Scientist: A lone arginine stands out among the leucines, valines and histidines of this site. The target is an ArsR/SmtB family metalloregulator transcription factor from Actinomycetes.

Target sequence: MQGLASPARIHILACLLQSPCPVGELTEDLTLGQPTVSHHLRLLRHVGLVTGRRARRDGRSVVYALHDAHVAALLQQVLAHVHHGDRA

Starting minibinder: HQEEEEEEESVKERIIRLIEEIEFYKNVKKDLKELYEKMRAKLKSKEVKEVLEEIFSFLRKKVDSYIKYNKEELAKAIAKNQ

Structure prediction before any mutation:
């Protein structure tokens, strides 16, 4: 089972380094179904790497981001070094 | 000979940069360990702890590969400078 969780959770973290994202953008970027991405986001939030916040004006969607600047800085040093991790 | 002088990094400058990068990533590795320990201590579920471990194992392996690569390049640069 090792490595079968795939790098999907790592890719989500890399996407969130670029900008906070709603789940729909993550599903498009990762070519994964929304239930799968939502599952990973719940786990990432539970472990403390990601936070979710309802969109301010509407509250209709949740925007996900890295938990705080310390997490973001550390992940930037590890993950964005390979690429800028933009939209590529 | 240094035909492209402005862009060319001297061997000595490369050695210094490689040493600095190795130390930088060693510090990142230490910071990863500290963050991991703090996060793991707050978790109750075995399954969630395993998810955290999987993520941080990947991150540590990435940092270890950067350190290894830079150490290999440093050894080459030192040999070439002699």
């Amino acid at each position: 089972m090792q490595g079968l969780a795939s790098p999907a959770r790592i890719h989500i973290l890399a996407c969130l380094l670029q900008s906070p994202c709603p789940v729909g953008e993550l599903t498009e970027d990762l070519t994964l179904g929304q239930p799968t991405v939502s599952h990973h986001l719940r786990l990432l939030r539970h472990v403390g790497l990601v936070t979710g916040r309802r969109a301010r004006r509407d509250g209709r969607s949740v925007v996900y981001a890295l938990h705080d600047a310390h997490v973001a800085a550390l992940l930037q040093q590890v993950l964005a070094h390979v690429h800028h991790g933009d939209r590529a | 000979h240094q035909e492209e002088e402005e862009e060319e990094e001297s061997v000595k400058e490369r050695i210094i940069r490689l040493i600095e990068e190795i130390e930088f990533y060693k510090n990142v590795k230490k910071d990863l360990k500290e963050l991991y320990e703090k996060m793991r201590a707050k978790l109750k579920s075995k399954e969630v702890k395993e998810v955290l471990e999987e993520i941080f194992s990947f991150l540590r392996k990435k940092v270890d590969s950067y350190i290894k690569y830079n150490k290999e390049e440093l050894a080459k640069a030192i040999a070439k400078n002699q």

How do they meet?

Colleague: The arginine, target R9, forms a salt bridge with binder E54. The binder's first helix lies against target L74, Q77 and H81, while its second runs from V47 and L49 past I10 to V78. All structures and binding effects here are computed, not measured.

Scientist: The first trial is F58N, in the binder's second helix, where phenylalanine rests on target I10. What happens?

Colleague: It is predicted to be tolerated, with affinity about unchanged. Asparagine still touches I10, and binder L59 now does too, so the ring seems dispensable. The starting sequence remains the working design.

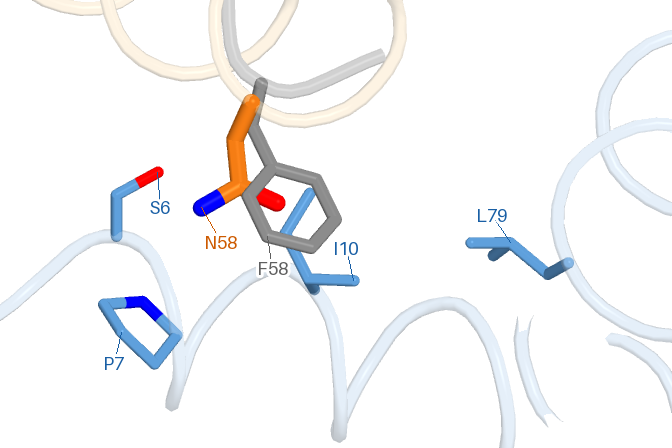
F58N near target S6, I10 and L79, with the old side chain gray, the new one orange and target residues blue. Each close-up shows one of several predicted models, with close polar atoms joined by dashes; the discussion ignores those that don't recur across predictions.

Scientist: What about F24E/V28G/V48I? F24 and V28, in the first helix, touch target Q77, and V48, in the second, meets H46 and V47.

Colleague: Predicted affinity decreases sharply, and no reliable binding arrangement emerges. Glycine may loosen the helix while glutamate removes an aromatic surface, but the substitutions can't be judged separately.

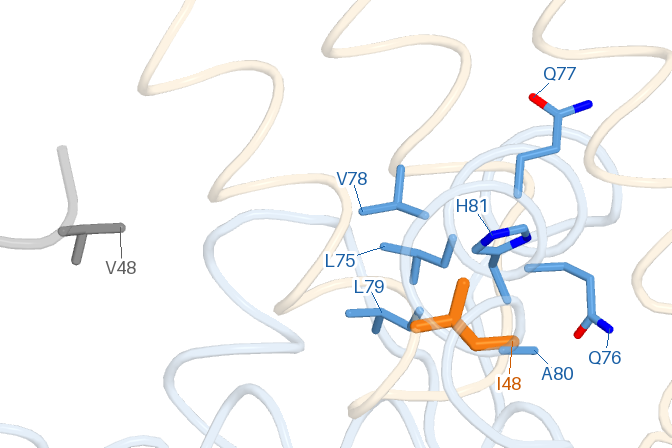
V48I, with the variant laid onto the earlier design's pose and target L75 through H81 drawn.

Scientist: And L32F/E54A? The leucine sits against target L74 and V78, and the glutamate pairs with R9.

Colleague: That is predicted to be very damaging, leaving the binder's placement uncertain. Alanine cannot form the salt bridge and phenylalanine may crowd the leucine's space, so either could be responsible.

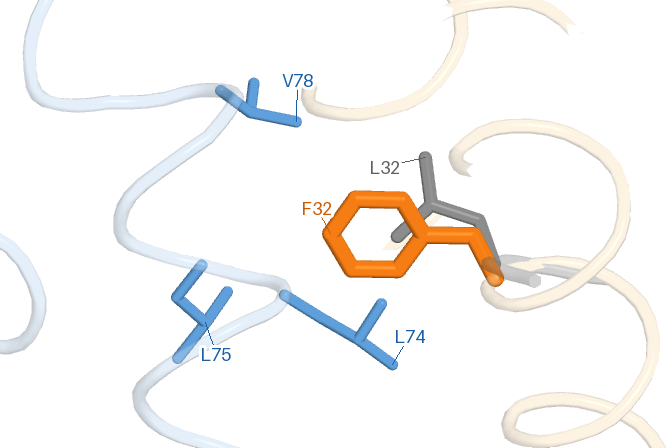
L32F beside target L74, L75 and V78.

Scientist: M39, in the first helix, reaches the target's loop at G48 and L49. How does M39T fare?

Colleague: It is predicted to bind more weakly. Threonine touches target V47 instead, and binder V51 loses its contact there. The new side chain is probably too short to reach the loop.

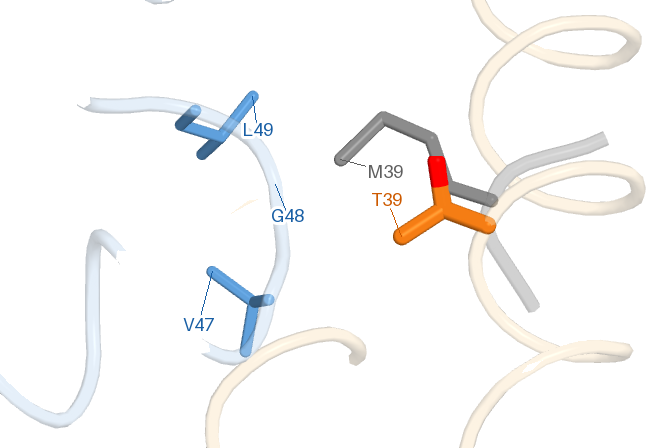
M39T beside target V47, G48 and L49.

Scientist: Take I55T/F58E/R60S, all in the second helix. I55 leans on target L49, F58 on I10, and R60 has no consistent partner.

Colleague: Predicted affinity decreases. T55 hydrogen-bonds to target R9 but leaves L49, while E58 hydrogen-bonds to S6 and touches P7 and I10. The new bonds may not repay the loss of nonpolar surface.

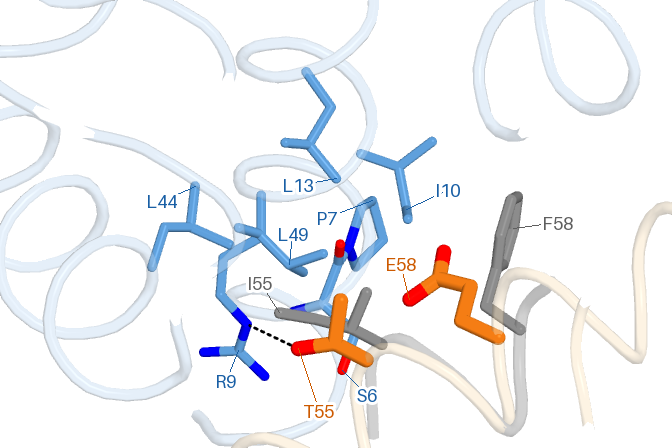
I55T and F58E near target S6, P7, R9, I10 and L49.

Scientist: What if I55M alone replaces that isoleucine against target L49?

Colleague: Binding is predicted to be weaker. Methionine reaches target R9 and L44 as well as L49, but binder V51 comes off target L43, and binder L59 off L79. The longer chain may disturb its neighbors' fit.

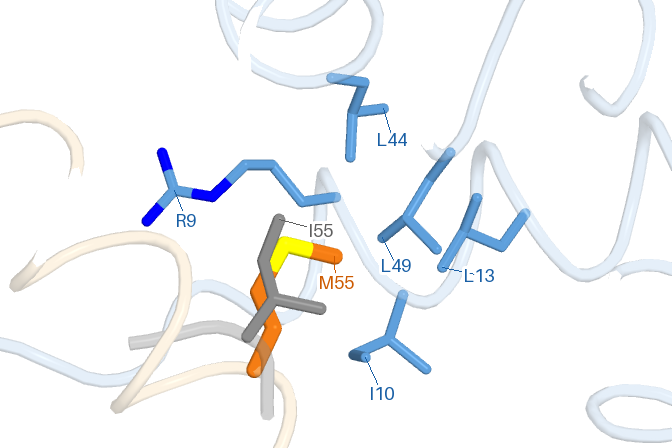
I55M among target R9, L44 and L49.

Scientist: K62, further along the second helix, only grazes target V78 and V82. What does K62L do?

Colleague: Predicted affinity increases, and this becomes the working design. Leucine settles against V78, probably covering that nonpolar surface better than the flexible lysine does.

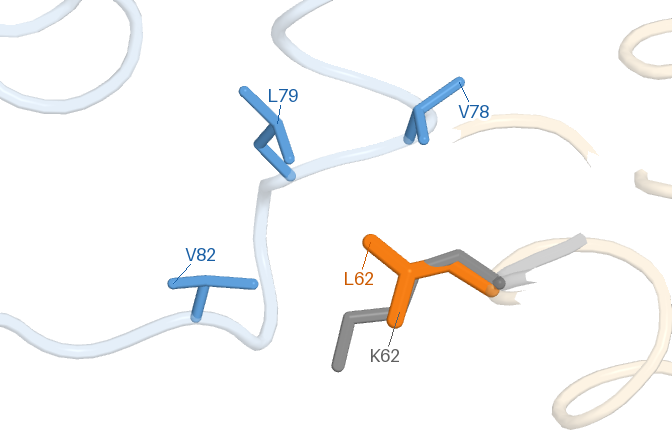
K62L beside target V78, L79 and V82.

Scientist: Next is Y25F/V48H. The first-helix tyrosine hydrogen-bonds to target H81, and the valine touches H46 and V47.

Colleague: The pair is predicted to be advantageous and joins K62L in the working design. F25 lies against target H81 without the hydrogen bond, and H48 touches H46. Ring contacts with these histidines may help, though neither substitution can take sole credit.

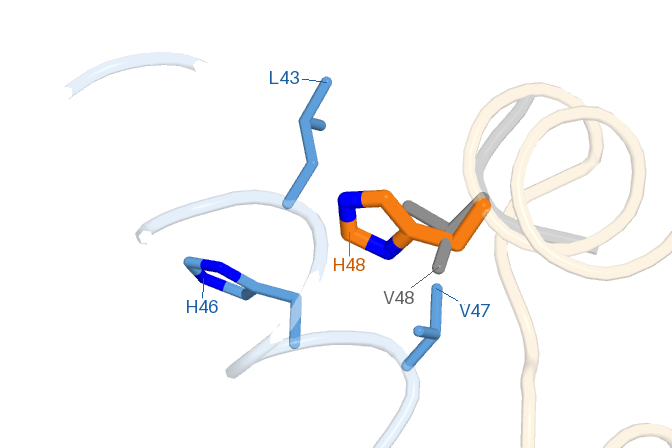
V48H near target L43, H46 and V47.

Scientist: How about F58E by itself, where the ring covers target I10?

Colleague: It is predicted to bind far more weakly. Glutamate still touches I10, and binder I55 picks up target R9. Since neutral asparagine is tolerated in the starting design, the likely problem is a charge against a hydrophobic residue.

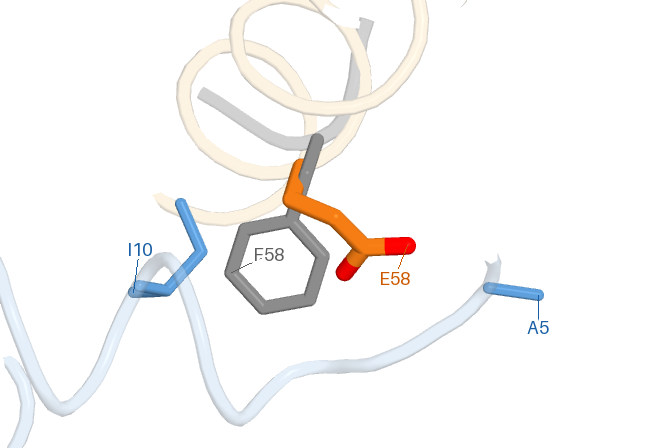
F58E near target A5 and I10.

Scientist: And I55T/F58E, changing the residues on target L49 and I10 together?

Colleague: Predicted affinity decreases steeply. T55 again hydrogen-bonds to target R9, and E58 touches S6 and I10. That bond evidently doesn't offset the glutamate's cost.

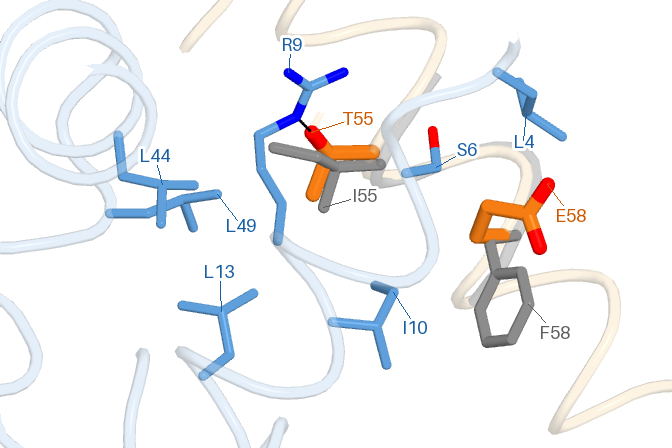
I55T and F58E near target S6, R9, I10 and L49.

Scientist: Consider F25S/E47M. F25 rests on target H81, while E47, in the second helix, makes no lasting target contact.

Colleague: This is predicted to be severely damaging, with no dependable model of the complex. Losing the ring beside H81 is a plausible cause, but the methionine could contribute.

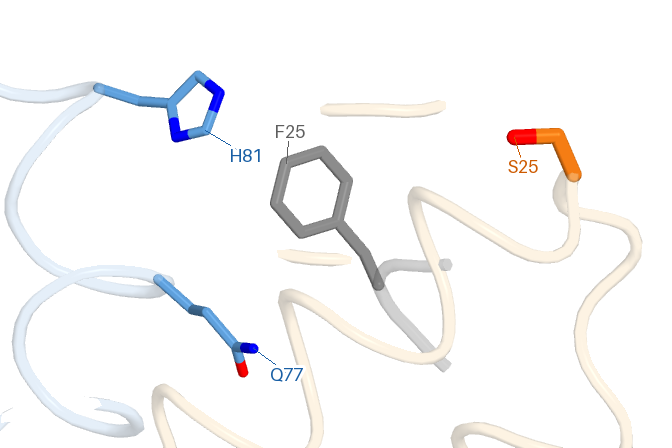
F25S near target Q77 and H81, with the variant laid onto the earlier design's pose.

Scientist: K44 sits in the binder's loop with no regular target partner. What comes of K44T?

Colleague: Predicted affinity barely moves, and the working design stays as it is. Threonine finds no partner either, which probably explains the indifference.

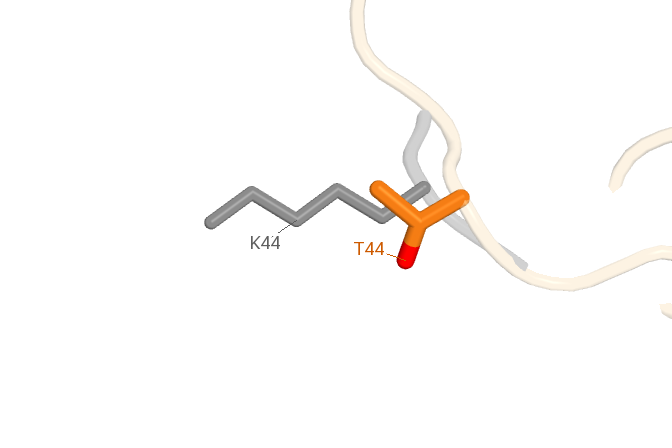
K44T, with no target residue close enough to be drawn.

Scientist: Now L35I/L52I/Y66I. L35, in the first helix, touches target L74. In the second, L52 touches V47, and Y66 meets H81 and hydrogen-bonds to the V78 backbone.

Colleague: The variant is predicted to bind much more weakly. I35 keeps target L74, I52 adds L49, and I66 touches H81 and V82 but cannot make the hydrogen bond. Binder L32 and L59 both leave V78, so a looser fit around that valine may be the cause.

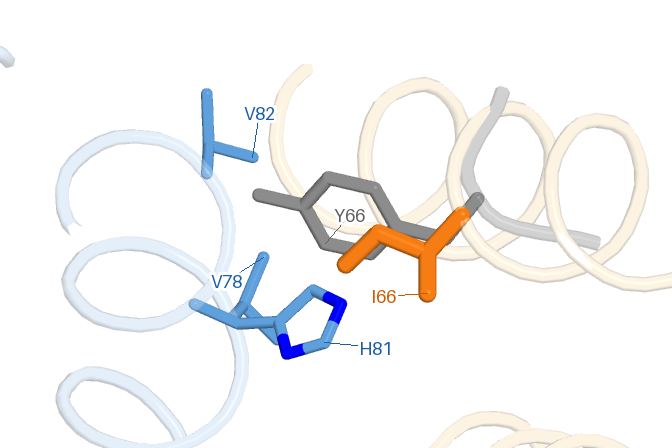
Y66I beside target V78, H81 and V82.

Scientist: L62 now lies against target V78 and V82. What about L62R?

Colleague: Predicted affinity decreases greatly. Arginine hydrogen-bonds to the target's V78 backbone and touches L79, H81 and V82. Those contacts don't explain the loss, though partly burying its charge might.

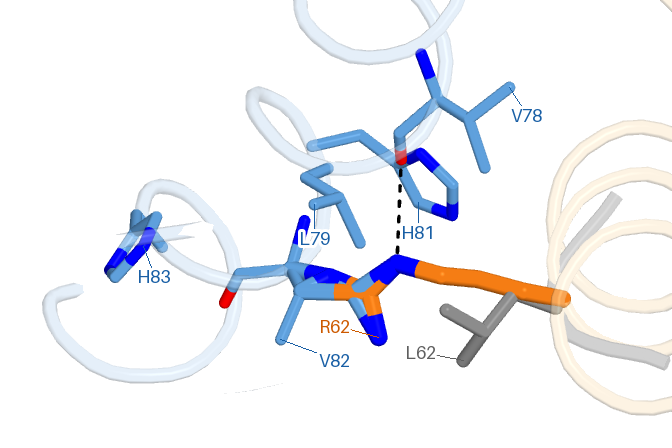
L62R among target V78, L79, H81 and V82.

Scientist: Then V28T/M39K/L62R? V28 touches target Q77, M39 meets G48 and L49, and L62 covers V78 and V82.

Colleague: Together they are predicted to bind more tightly, and all three enter the working design. T28 hydrogen-bonds to target Q77, K39 to the G48 backbone, and R62 to the V78 backbone. Binder L52 also gains L49, and Y66 gains packing against V78. Threonine keeps valine's shape while adding a hydroxyl, and lysine has methionine's reach. Arginine now touches only V78, perhaps leaving its charge more exposed. It is predicted to be damaging alone, so context matters, and individual contributions remain unknown.

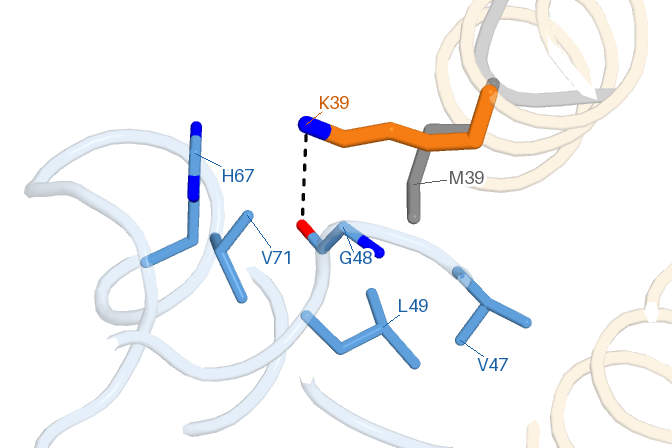
M39K near target V47, G48, L49 and H67.

Scientist: What does L35W/F58W do, where the leucine meets target L74 and the phenylalanine I10?

Colleague: It is predicted to be highly damaging. W35 spreads over target L49, H70, V71 and L74, and W58 touches I10 and L79. However, binder D31 loses L74, and L32 loses both L74 and V78. The bulky rings may prop the first helix away.

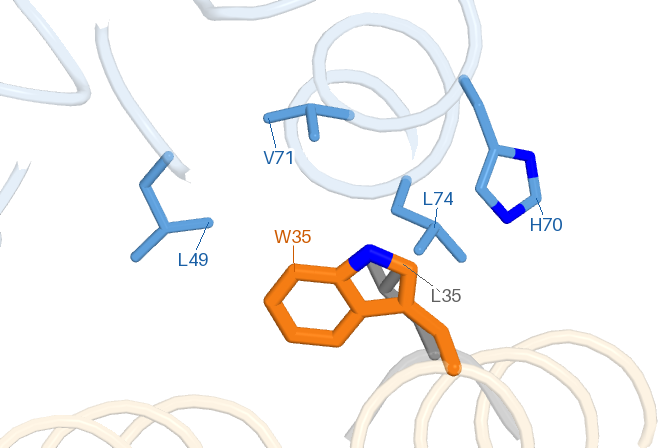
L35W among target L49, H70, V71 and L74.

Scientist: And F24W/L52Y? F24 touches target Q77, and L52 sits on V47 and L49.

Colleague: Predicted affinity decreases substantially. W24 retains Q77, but Y52 keeps only V47, and binder K39 loses its bond to target G48. Tyrosine may fit poorly beside that loop, although the tryptophan can't be excluded.

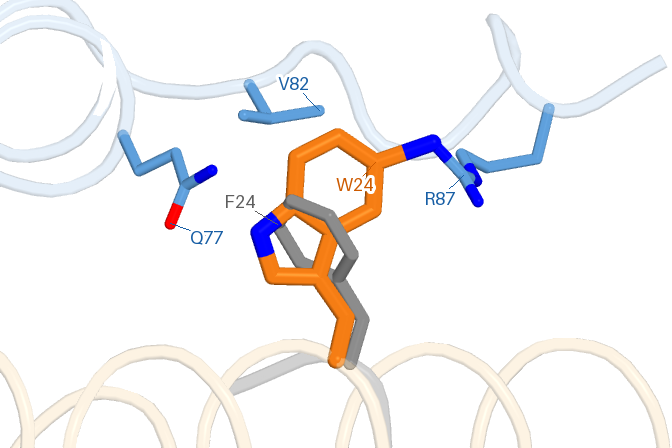
F24W near target Q77, V82 and R87.

Scientist: Which design comes out best overall?

Colleague: The one carrying Y25F/V28T/M39K/V48H/K62R relative to the start. It is predicted to bind far more tightly, with a confidently modeled interface.

Final sequence: HQEEEEEEESVKERIIRLIEEIEFFKNTKKDLKELYEKKRAKLKSKEHKEVLEEIFSFLRKRVDSYIKYNKEELAKAIAKNQ

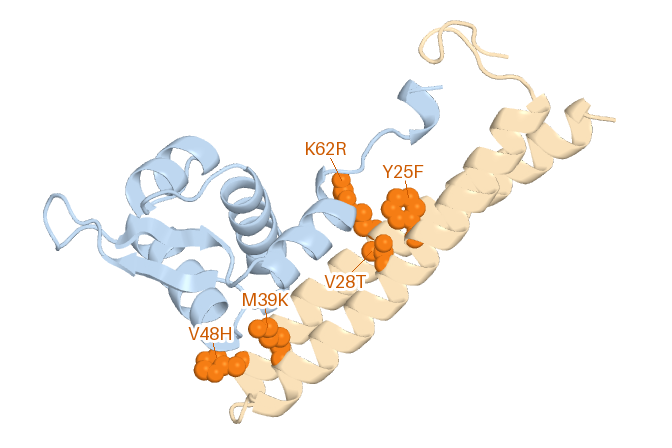
The whole final complex, with the target pale blue, the binder pale orange and side chains that differ from the start as orange spheres.

Scientist: So what does this target want from a binder?

Colleague: The predictions favor a core of moderately sized hydrophobic side chains: binder L32, L35, L59 and V63 on the target's L74 to L79 stretch, and V51, L52 and I55 around target V47 and L49, joined by F56. Position 58 suits an uncharged residue against target I10.

Around that core, the best design pairs E54 with target R9 and places rings at binder 24, 25, 48 and 66 against target Q77, H81 and H46. T28, K39, R62 and Y66 supply hydrogen bonds, though arginine at 62 is favored only alongside T28 and K39, and leucine is preferred without them.

The predictions argue against glutamate at 58, threonine at 39 and methionine at 55. Less certainly, since those substitutions come in groups, they discourage large rings at 32, 35 and 52 and removing the rings at 24, 25 and 66. Extra contacts appear to be worth little when they displace the packing around them.